Engineer: Which surface does the nanobody cover on this VOC domain-containing protein from Thermanaerothrix?

Target: MTPGFLGYRWLRRLLGNSANPTRGQLRQICLRVENLPLQRALFHEALGLPLLPPLKEKQVTFCLGDNLYLTLQEASLSEPNPSFPEIELTFEVTDLARVQSHLRLNGYNLERDAGGDLWYHPRSRIGVRLKPGSIPPASEGEGP

Starting binder: EVQLVESGGGLVQAGGSLRLSCVASGITISNNYMAWYRQPPGNERDWVATIYRGSTTYADSVKGRFTVSRDNAKNTLYLQMNSLEPEDTATYYCWDADTNIWGQGTLVTVSS

The two are predicted to dock like this:
Amino acid sequence: MTPGFLGYRWLRRLLGNSANPTRGQLRQICLRVENLPLQRALFHEALGLPLLPPLKEKQVTFCLGDNLYLTLQEASLSEPNPSFPEIELTFEVTDLARVQSHLRLNGYNLERDAGGDLWYHPRSRIGVRLKPGSIPPASEGEGP
Amino acid sequence: EVQLVESGGGLVQAGGSLRLSCVASGITISNNYMAWYRQPPGNERDWVATIYRGSTTYADSVKGRFTVSRDNAKNTLYLQMNSLEPEDTATYYCWDADTNIWGQGTLVTVSS
């Protein structure tokens, strides 16, 4: 097994070695699947990925390491439809407005759903979500 | 060399409060998906609370009584437990999703 297969982080580091101020960092992959128990068995039981609480009836999330998450959502899949992506990628970006403007100029549409803003293109099977990059606060959660 | 070390457990009467700490070493836990679990005597480990960045969630049995928080400068996760009940008696563990590492646990005993 080559070291280049240590996960997506190594590939992203290679691709982002240029001085690009609008780097995107992948944070989440969401896949819509028809057989959630089968896919859960693959990722959790066979591949050993930890399940993230809370557990939900029609959704499971795994940690892939390095703050990268894989979410499987149970869904009844019809034939592939470019206007309804089966794969969603969530990126953390340093310049949100600039990336949003680029997507709009290149024919991406914006739809709002329960997960927030979803960017998609009629000729693509991949939806994109964007989060602003931020420095973590000194404390998180609710104190007493 | 990655470690999570819980502390703050002990004996407390029903209605009392405790604050648990989980100090991380060998990793920086800011931005990490982390959780508290508990294992009552003779039972399976149950999920208690989760924190990810500024978002927190709780098991129904502890909602409104327990609060999870994280001090990123001290690399420490906390669980504030109020209005404790005898059924809260358990060994409490912290867990980090990125490393899949568990702490050794800290025992909380709530007497009636």

Analyst: A patch of strands and loops. The target's Leu52, Pro53, Pro54 and Tyr69 offer nonpolar surface, while its Arg27, Asp66, Asn67 and Glu92 offer polar groups. Numbering is sequential along each chain, with no antibody scheme. Every structure and binding verdict here is computed, not measured.

Engineer: How does a candidate with aspartate in place of Thr50 and arginine in place of Tyr52, both in CDR2, change affinity?

Analyst: It probably lowers it sharply. Originally, Thr50 grazes the target's Pro53 and Tyr52 rests against its Tyr69. Charges may suit these surfaces poorly, but no reliable pose emerges to show it. The starting design remains the baseline.

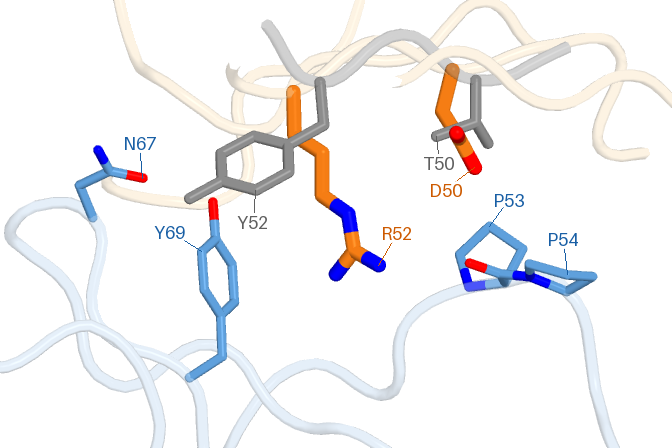
Arg52 and Asp50 near target Pro53 and Tyr69, with old side chains gray, new ones orange and target residues blue. Dashes in these pictures mark polar contacts in a single prediction; only those that persist from model to model count as bonds in the text.

Engineer: Would aspartate in place of Tyr52, with phenylalanine in place of CDR3's Ala97, make the binder better?

Analyst: Probably not; it looks far worse, and its placement is uncertain. Aspartate removes the ring beside the target's Tyr69, and phenylalanine may crowd the spot where alanine meets its Cys63. Either could be responsible.

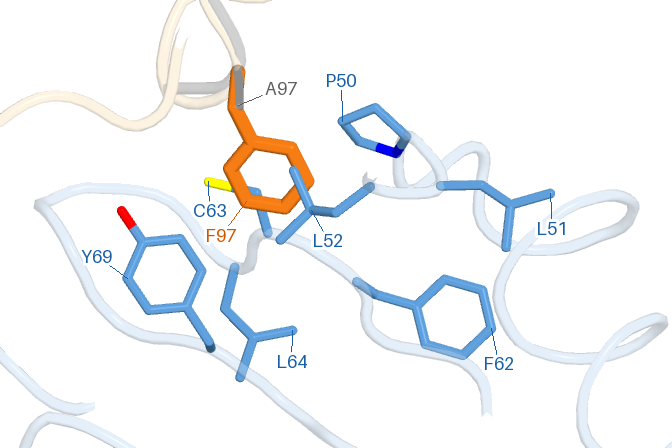
Phe97, overlaid on the earlier pose, near target Leu52, Cys63 and Tyr69.

Engineer: How would you classify aspartate in place of Thr50 with histidine in place of CDR3's Asp98?

Analyst: Strongly detrimental, by prediction. Asp98 hydrogen-bonds to the target's backbone at Asp66 and Asn67, which histidine may fail to reproduce. With no dependable pose, and a charge again near the target's Pro53, the cause stays open.

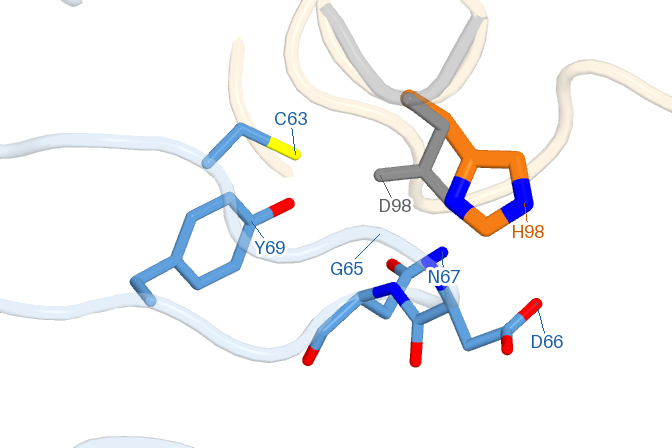
His98, overlaid on the earlier pose, beside target Gly65, Asp66 and Asn67.

Engineer: What happens to affinity with phenylalanine in place of CDR1's Asn31 and aspartate in place of CDR2's Arg53?

Analyst: It probably rises, and this becomes the baseline. Position 31 leaves the target's Pro136 to lie against Arg27 and Thr90. Arg53 pairs with the target's Glu92 but sits near its positive Arg27, whereas Asp53 forms a salt bridge with Lys131. The binder also shifts, bringing its Tyr33 to the target's Thr61 and letting its Thr50 hydrogen-bond to the Pro53 backbone. Neither swap can take sole credit.

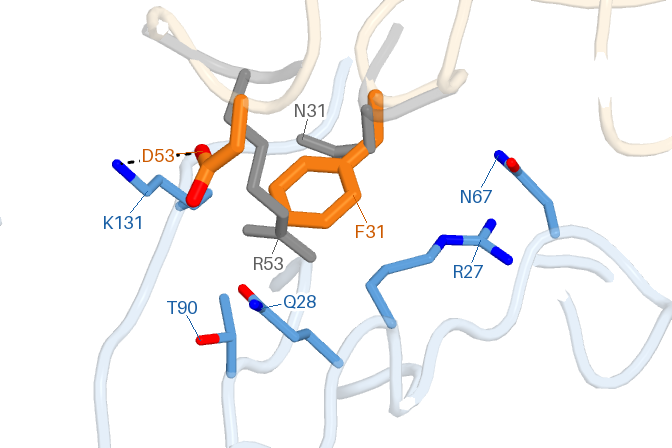
Phe31 and Asp53 near target Arg27, Thr90 and Lys131, with the old binder overlaid on the new pose.

Engineer: Would isoleucine in place of Phe31 and histidine in place of Tyr52 improve it?

Analyst: Probably not; it looks worse, so the baseline stands. Ile31 meets the target's Asn67 instead of Arg27 and Thr90, and His52 keeps Tyr69 but loses Gln28. The binder moves, giving up the new Tyr33 and Thr50 contacts. The larger rings may help hold it in position.

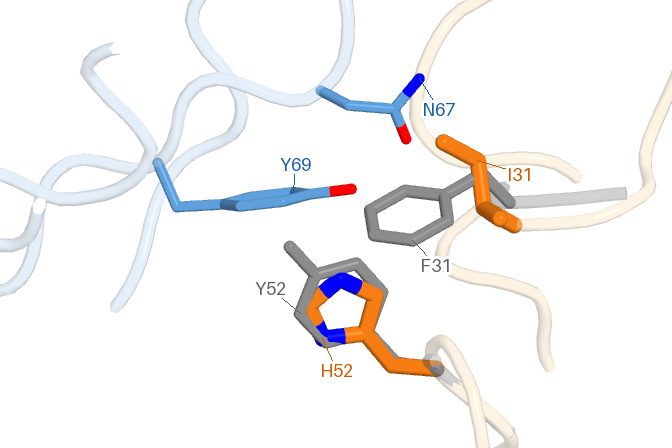
Ile31 and His52 near target Asn67 and Tyr69, with the old binder overlaid on the new pose.

Engineer: Is isoleucine in place of Thr50, with aspartate in place of Thr57 in CDR2, enhancing, neutral or detrimental?

Analyst: Detrimental, the predictions say. Ile50 trades the backbone hydrogen bond for nonpolar contact with the target's Pro53 and Pro54. Asp57 still touches Pro54 and adds a salt bridge to Lys56. That pairing may not repay the cost of drawing a charge out of water.

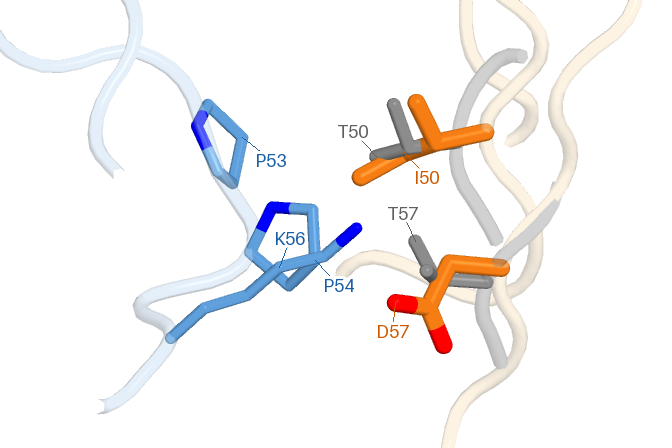
Ile50 and Asp57 beside target Pro53, Pro54 and Lys56.

Engineer: How does affinity respond to arginine in place of Thr50 and tryptophan in place of Thr57?

Analyst: It probably falls steeply. Both threonines sit close to the target's Pro53 and Pro54, so much larger side chains may not fit. That is inference, since this candidate has no trustworthy pose.

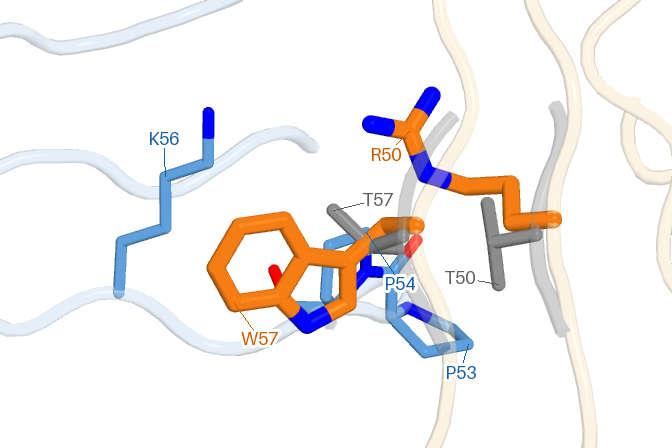
Arg50 and Trp57 with target Pro53, Pro54 and Lys56.

Engineer: Would tyrosine in place of Asp98 help?

Analyst: Probably not; it looks worse. Tyrosine still touches the target's Asp66 and Asn67, but loses both backbone hydrogen bonds and the Cys63 contact. As the only swap, it suggests that a compact hydrogen-bond acceptor suits this loop better than a broad ring.

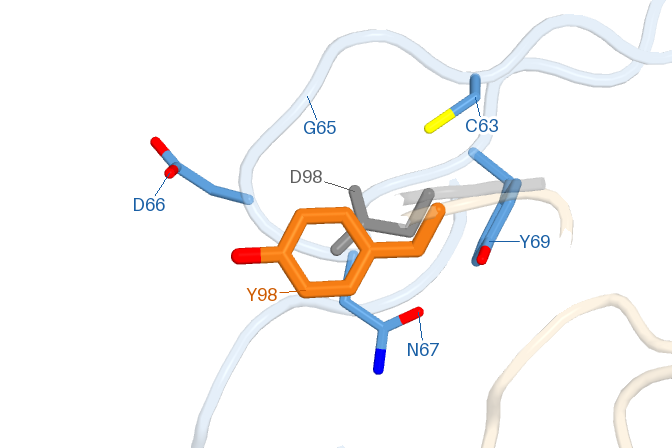
Tyr98 beside target Cys63, Asp66 and Asn67.

Engineer: How do you class asparagine in place of Phe31 together with arginine in place of Tyr52?

Analyst: As severely detrimental in the modelling. It removes one ring from the target's Arg27 and Thr90 and another from its Gln28 and Tyr69. No convincing pose results, so their separate costs are unknown.

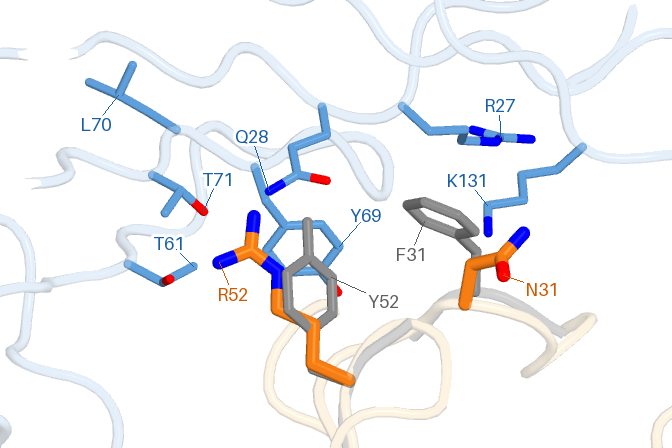
Asn31 and Arg52, overlaid on the earlier pose, near target Arg27, Gln28 and Tyr69.

Engineer: How does phenylalanine in place of Tyr52 change affinity?

Analyst: It probably raises it, making this the baseline. The ring keeps the target's Gln28 and Tyr69 and now reaches Thr61 too. Only a hydroxyl is removed, so the site seems to prefer a wholly nonpolar ring, perhaps because it settles in more closely.

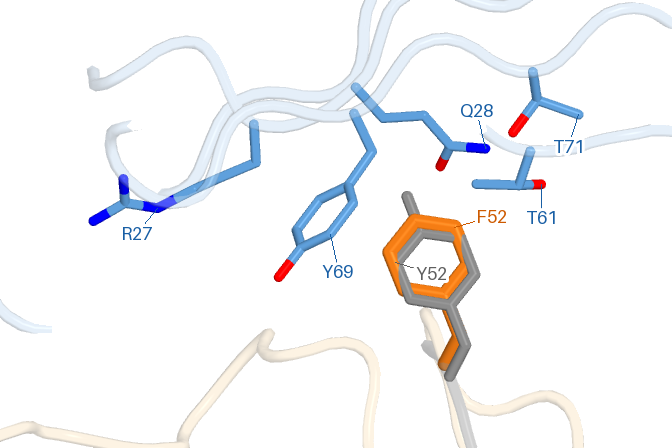
Phe52 among target Gln28, Thr61 and Tyr69.

Engineer: Would leucine in place of Phe31 and valine in place of Asp98 make a better binder?

Analyst: Probably not; it looks worse. Phe31 now lies against the target's Arg27 and Lys131, but Leu31 ends up at Pro136. Val98 touches Cys63 and Asn67 without aspartate's backbone hydrogen bonds. The binder also slides, breaking the hydrogen bond from its Ser30 to the target's Glu92. Both swaps may contribute.

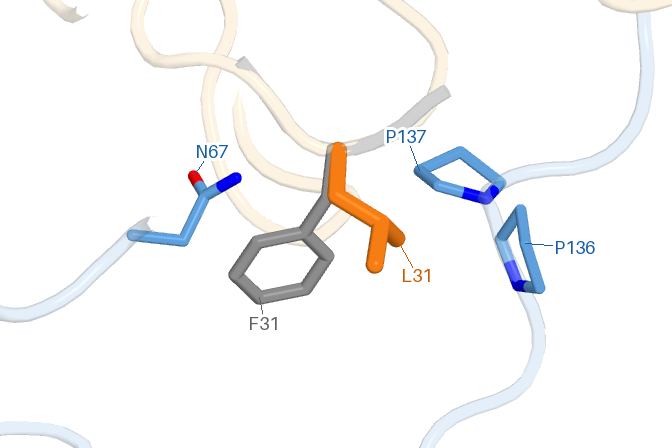
Leu31 near target Asn67, Pro136 and Pro137, with the old binder overlaid on the new pose.

Engineer: What is the verdict on histidine in place of CDR1's Tyr33 and methionine in place of CDR3's Trp95?

Analyst: Highly detrimental, as predicted. Tyr33 spans the target's Leu52, Pro53, Thr61 and Tyr69 and hydrogen-bonds to the Pro53 backbone, while Trp95 covers Leu52 and Pro53. Shrinking both plausibly hollows out the interface, though the candidate cannot be placed with confidence.

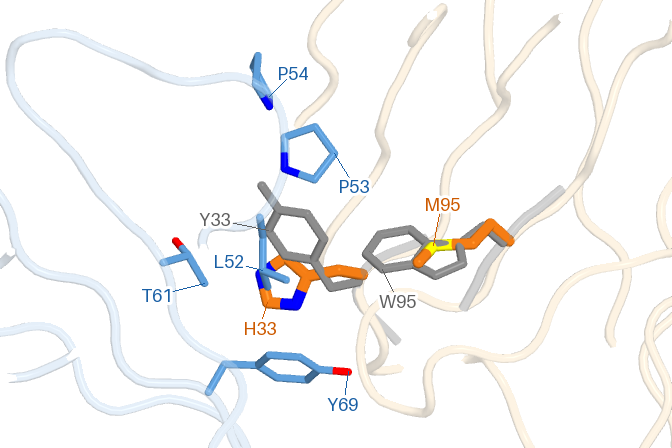
His33 and Met95, overlaid on the earlier pose, near target Leu52, Pro53 and Tyr69.

Engineer: What does isoleucine in place of Thr50 do to affinity by itself?

Analyst: It probably leaves it about unchanged, so the baseline keeps threonine. Nonpolar contact with the target's Pro53 and Pro54 seems to offset the lost backbone hydrogen bond. This points to Asp57 as the liability in the earlier pairing, although the baseline has since changed.

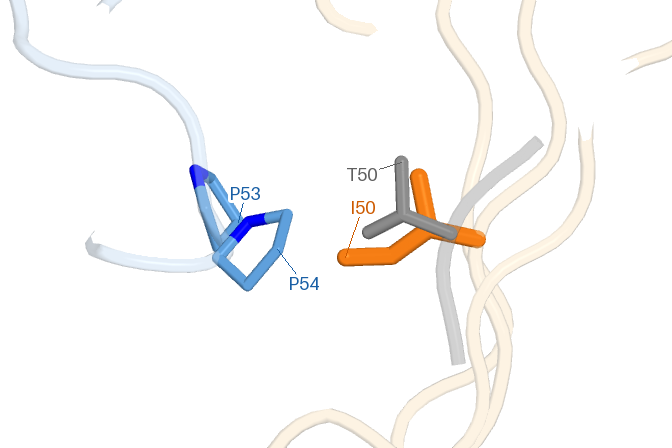
Ile50 beside target Pro53 and Pro54.

Engineer: Would methionine in place of Phe31 and serine in place of Asp53 be an improvement?

Analyst: Probably not; it looks much the same, and neither swap is kept. Met31 retains the target's Arg27 and Lys131 and adds Glu92, while Ser53 loses the salt bridge and only brushes Gln28, Thr90 and Lys131. Either the bridge matters little or methionine compensates.

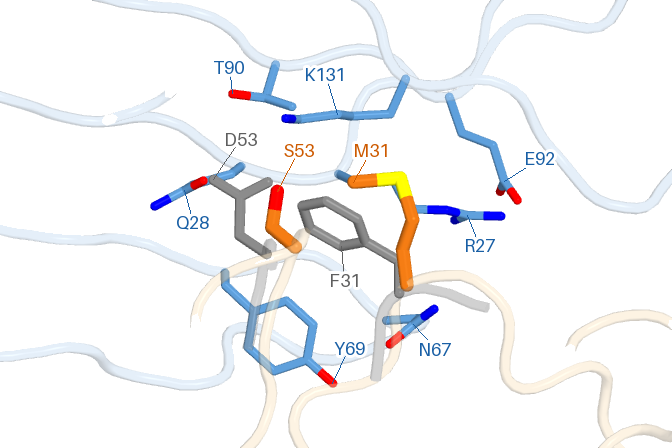
Met31 and Ser53 near target Arg27, Glu92 and Lys131.

Engineer: How would you classify tryptophan in place of Phe31 with isoleucine in place of Tyr33?

Analyst: Very detrimental, computationally. Trp31 keeps the target's Arg27 and Lys131 and adds Tyr69 and Thr90. Ile33, however, retains only Tyr69, losing Leu52, Thr61 and Pro53 with its hydrogen bond. The binder's Ser30 also lets go of Glu92. Removing Tyr33 is the likelier cause, though it isn't isolated.

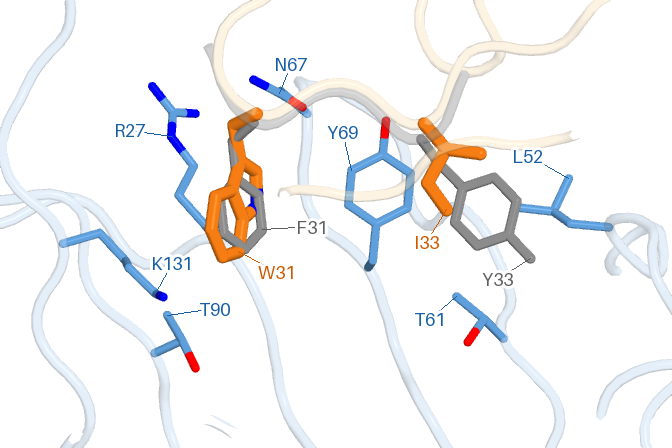
Trp31 and Ile33 near target Arg27, Leu52, Thr61 and Tyr69.

Engineer: How is affinity affected by arginine in place of CDR1's Asn32 and valine in place of Thr50?

Analyst: It probably rises, and both swaps enter the baseline. Arg32 leans on the target's Asn67 where asparagine makes a hydrogen bond. Val50 keeps Pro54 but drops the bond to Pro53. Meanwhile, the binder's Ser30 gains a backbone hydrogen bond to Asn67, and its Asp98 nestles toward Gly65. These contacts don't clearly explain the gain or say which swap supplies it.

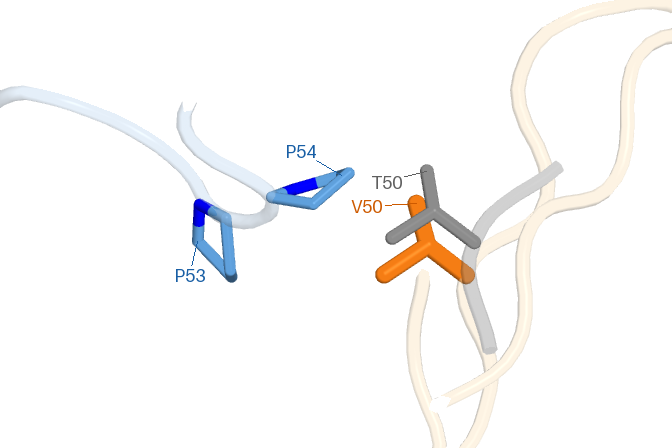
Val50 beside target Pro53 and Pro54.

Engineer: Which design comes out best overall?

Analyst: That one, carrying Phe31, Arg32, Val50, Phe52 and Asp53. It has a confidently modelled interface and is predicted to bind far better than the start.

Final binder: EVQLVESGGGLVQAGGSLRLSCVASGITISFRYMAWYRQPPGNERDWVAVIFDGSTTYADSVKGRFTVSRDNAKNTLYLQMNSLEPEDTATYYCWDADTNIWGQGTLVTVSS

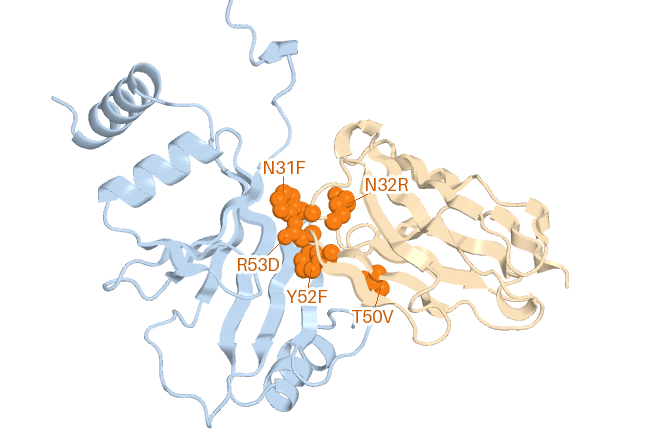
The whole final complex, with the target pale blue, the binder pale orange and side chains that differ from the start as orange spheres.

Engineer: What does this target want from a binder?

Analyst: The predictions favor an aromatic core: the binder's Tyr33, Trp47 and Trp95 over the target's stretch from Leu52 to Pro54, and Phe52 against its Gln28, Thr61 and Tyr69. Binder position 31 suits phenylalanine, or perhaps methionine, along the target's Arg27 and Lys131. Position 50 suits a modest, uncharged side chain beside the prolines. Asp98 supplies a compact acceptor for the target's backbone from Gly65 to Asn67. Arg32 and Asp53 belong to favored pairs of swaps, but their individual value is unresolved.

The predictions disfavor replacing Asp98 with a ring or a nonpolar group. On evidence from paired swaps, they also argue against shrinking Tyr33, placing charges at binder positions 50, 52 or 57, and crowding the target's prolines.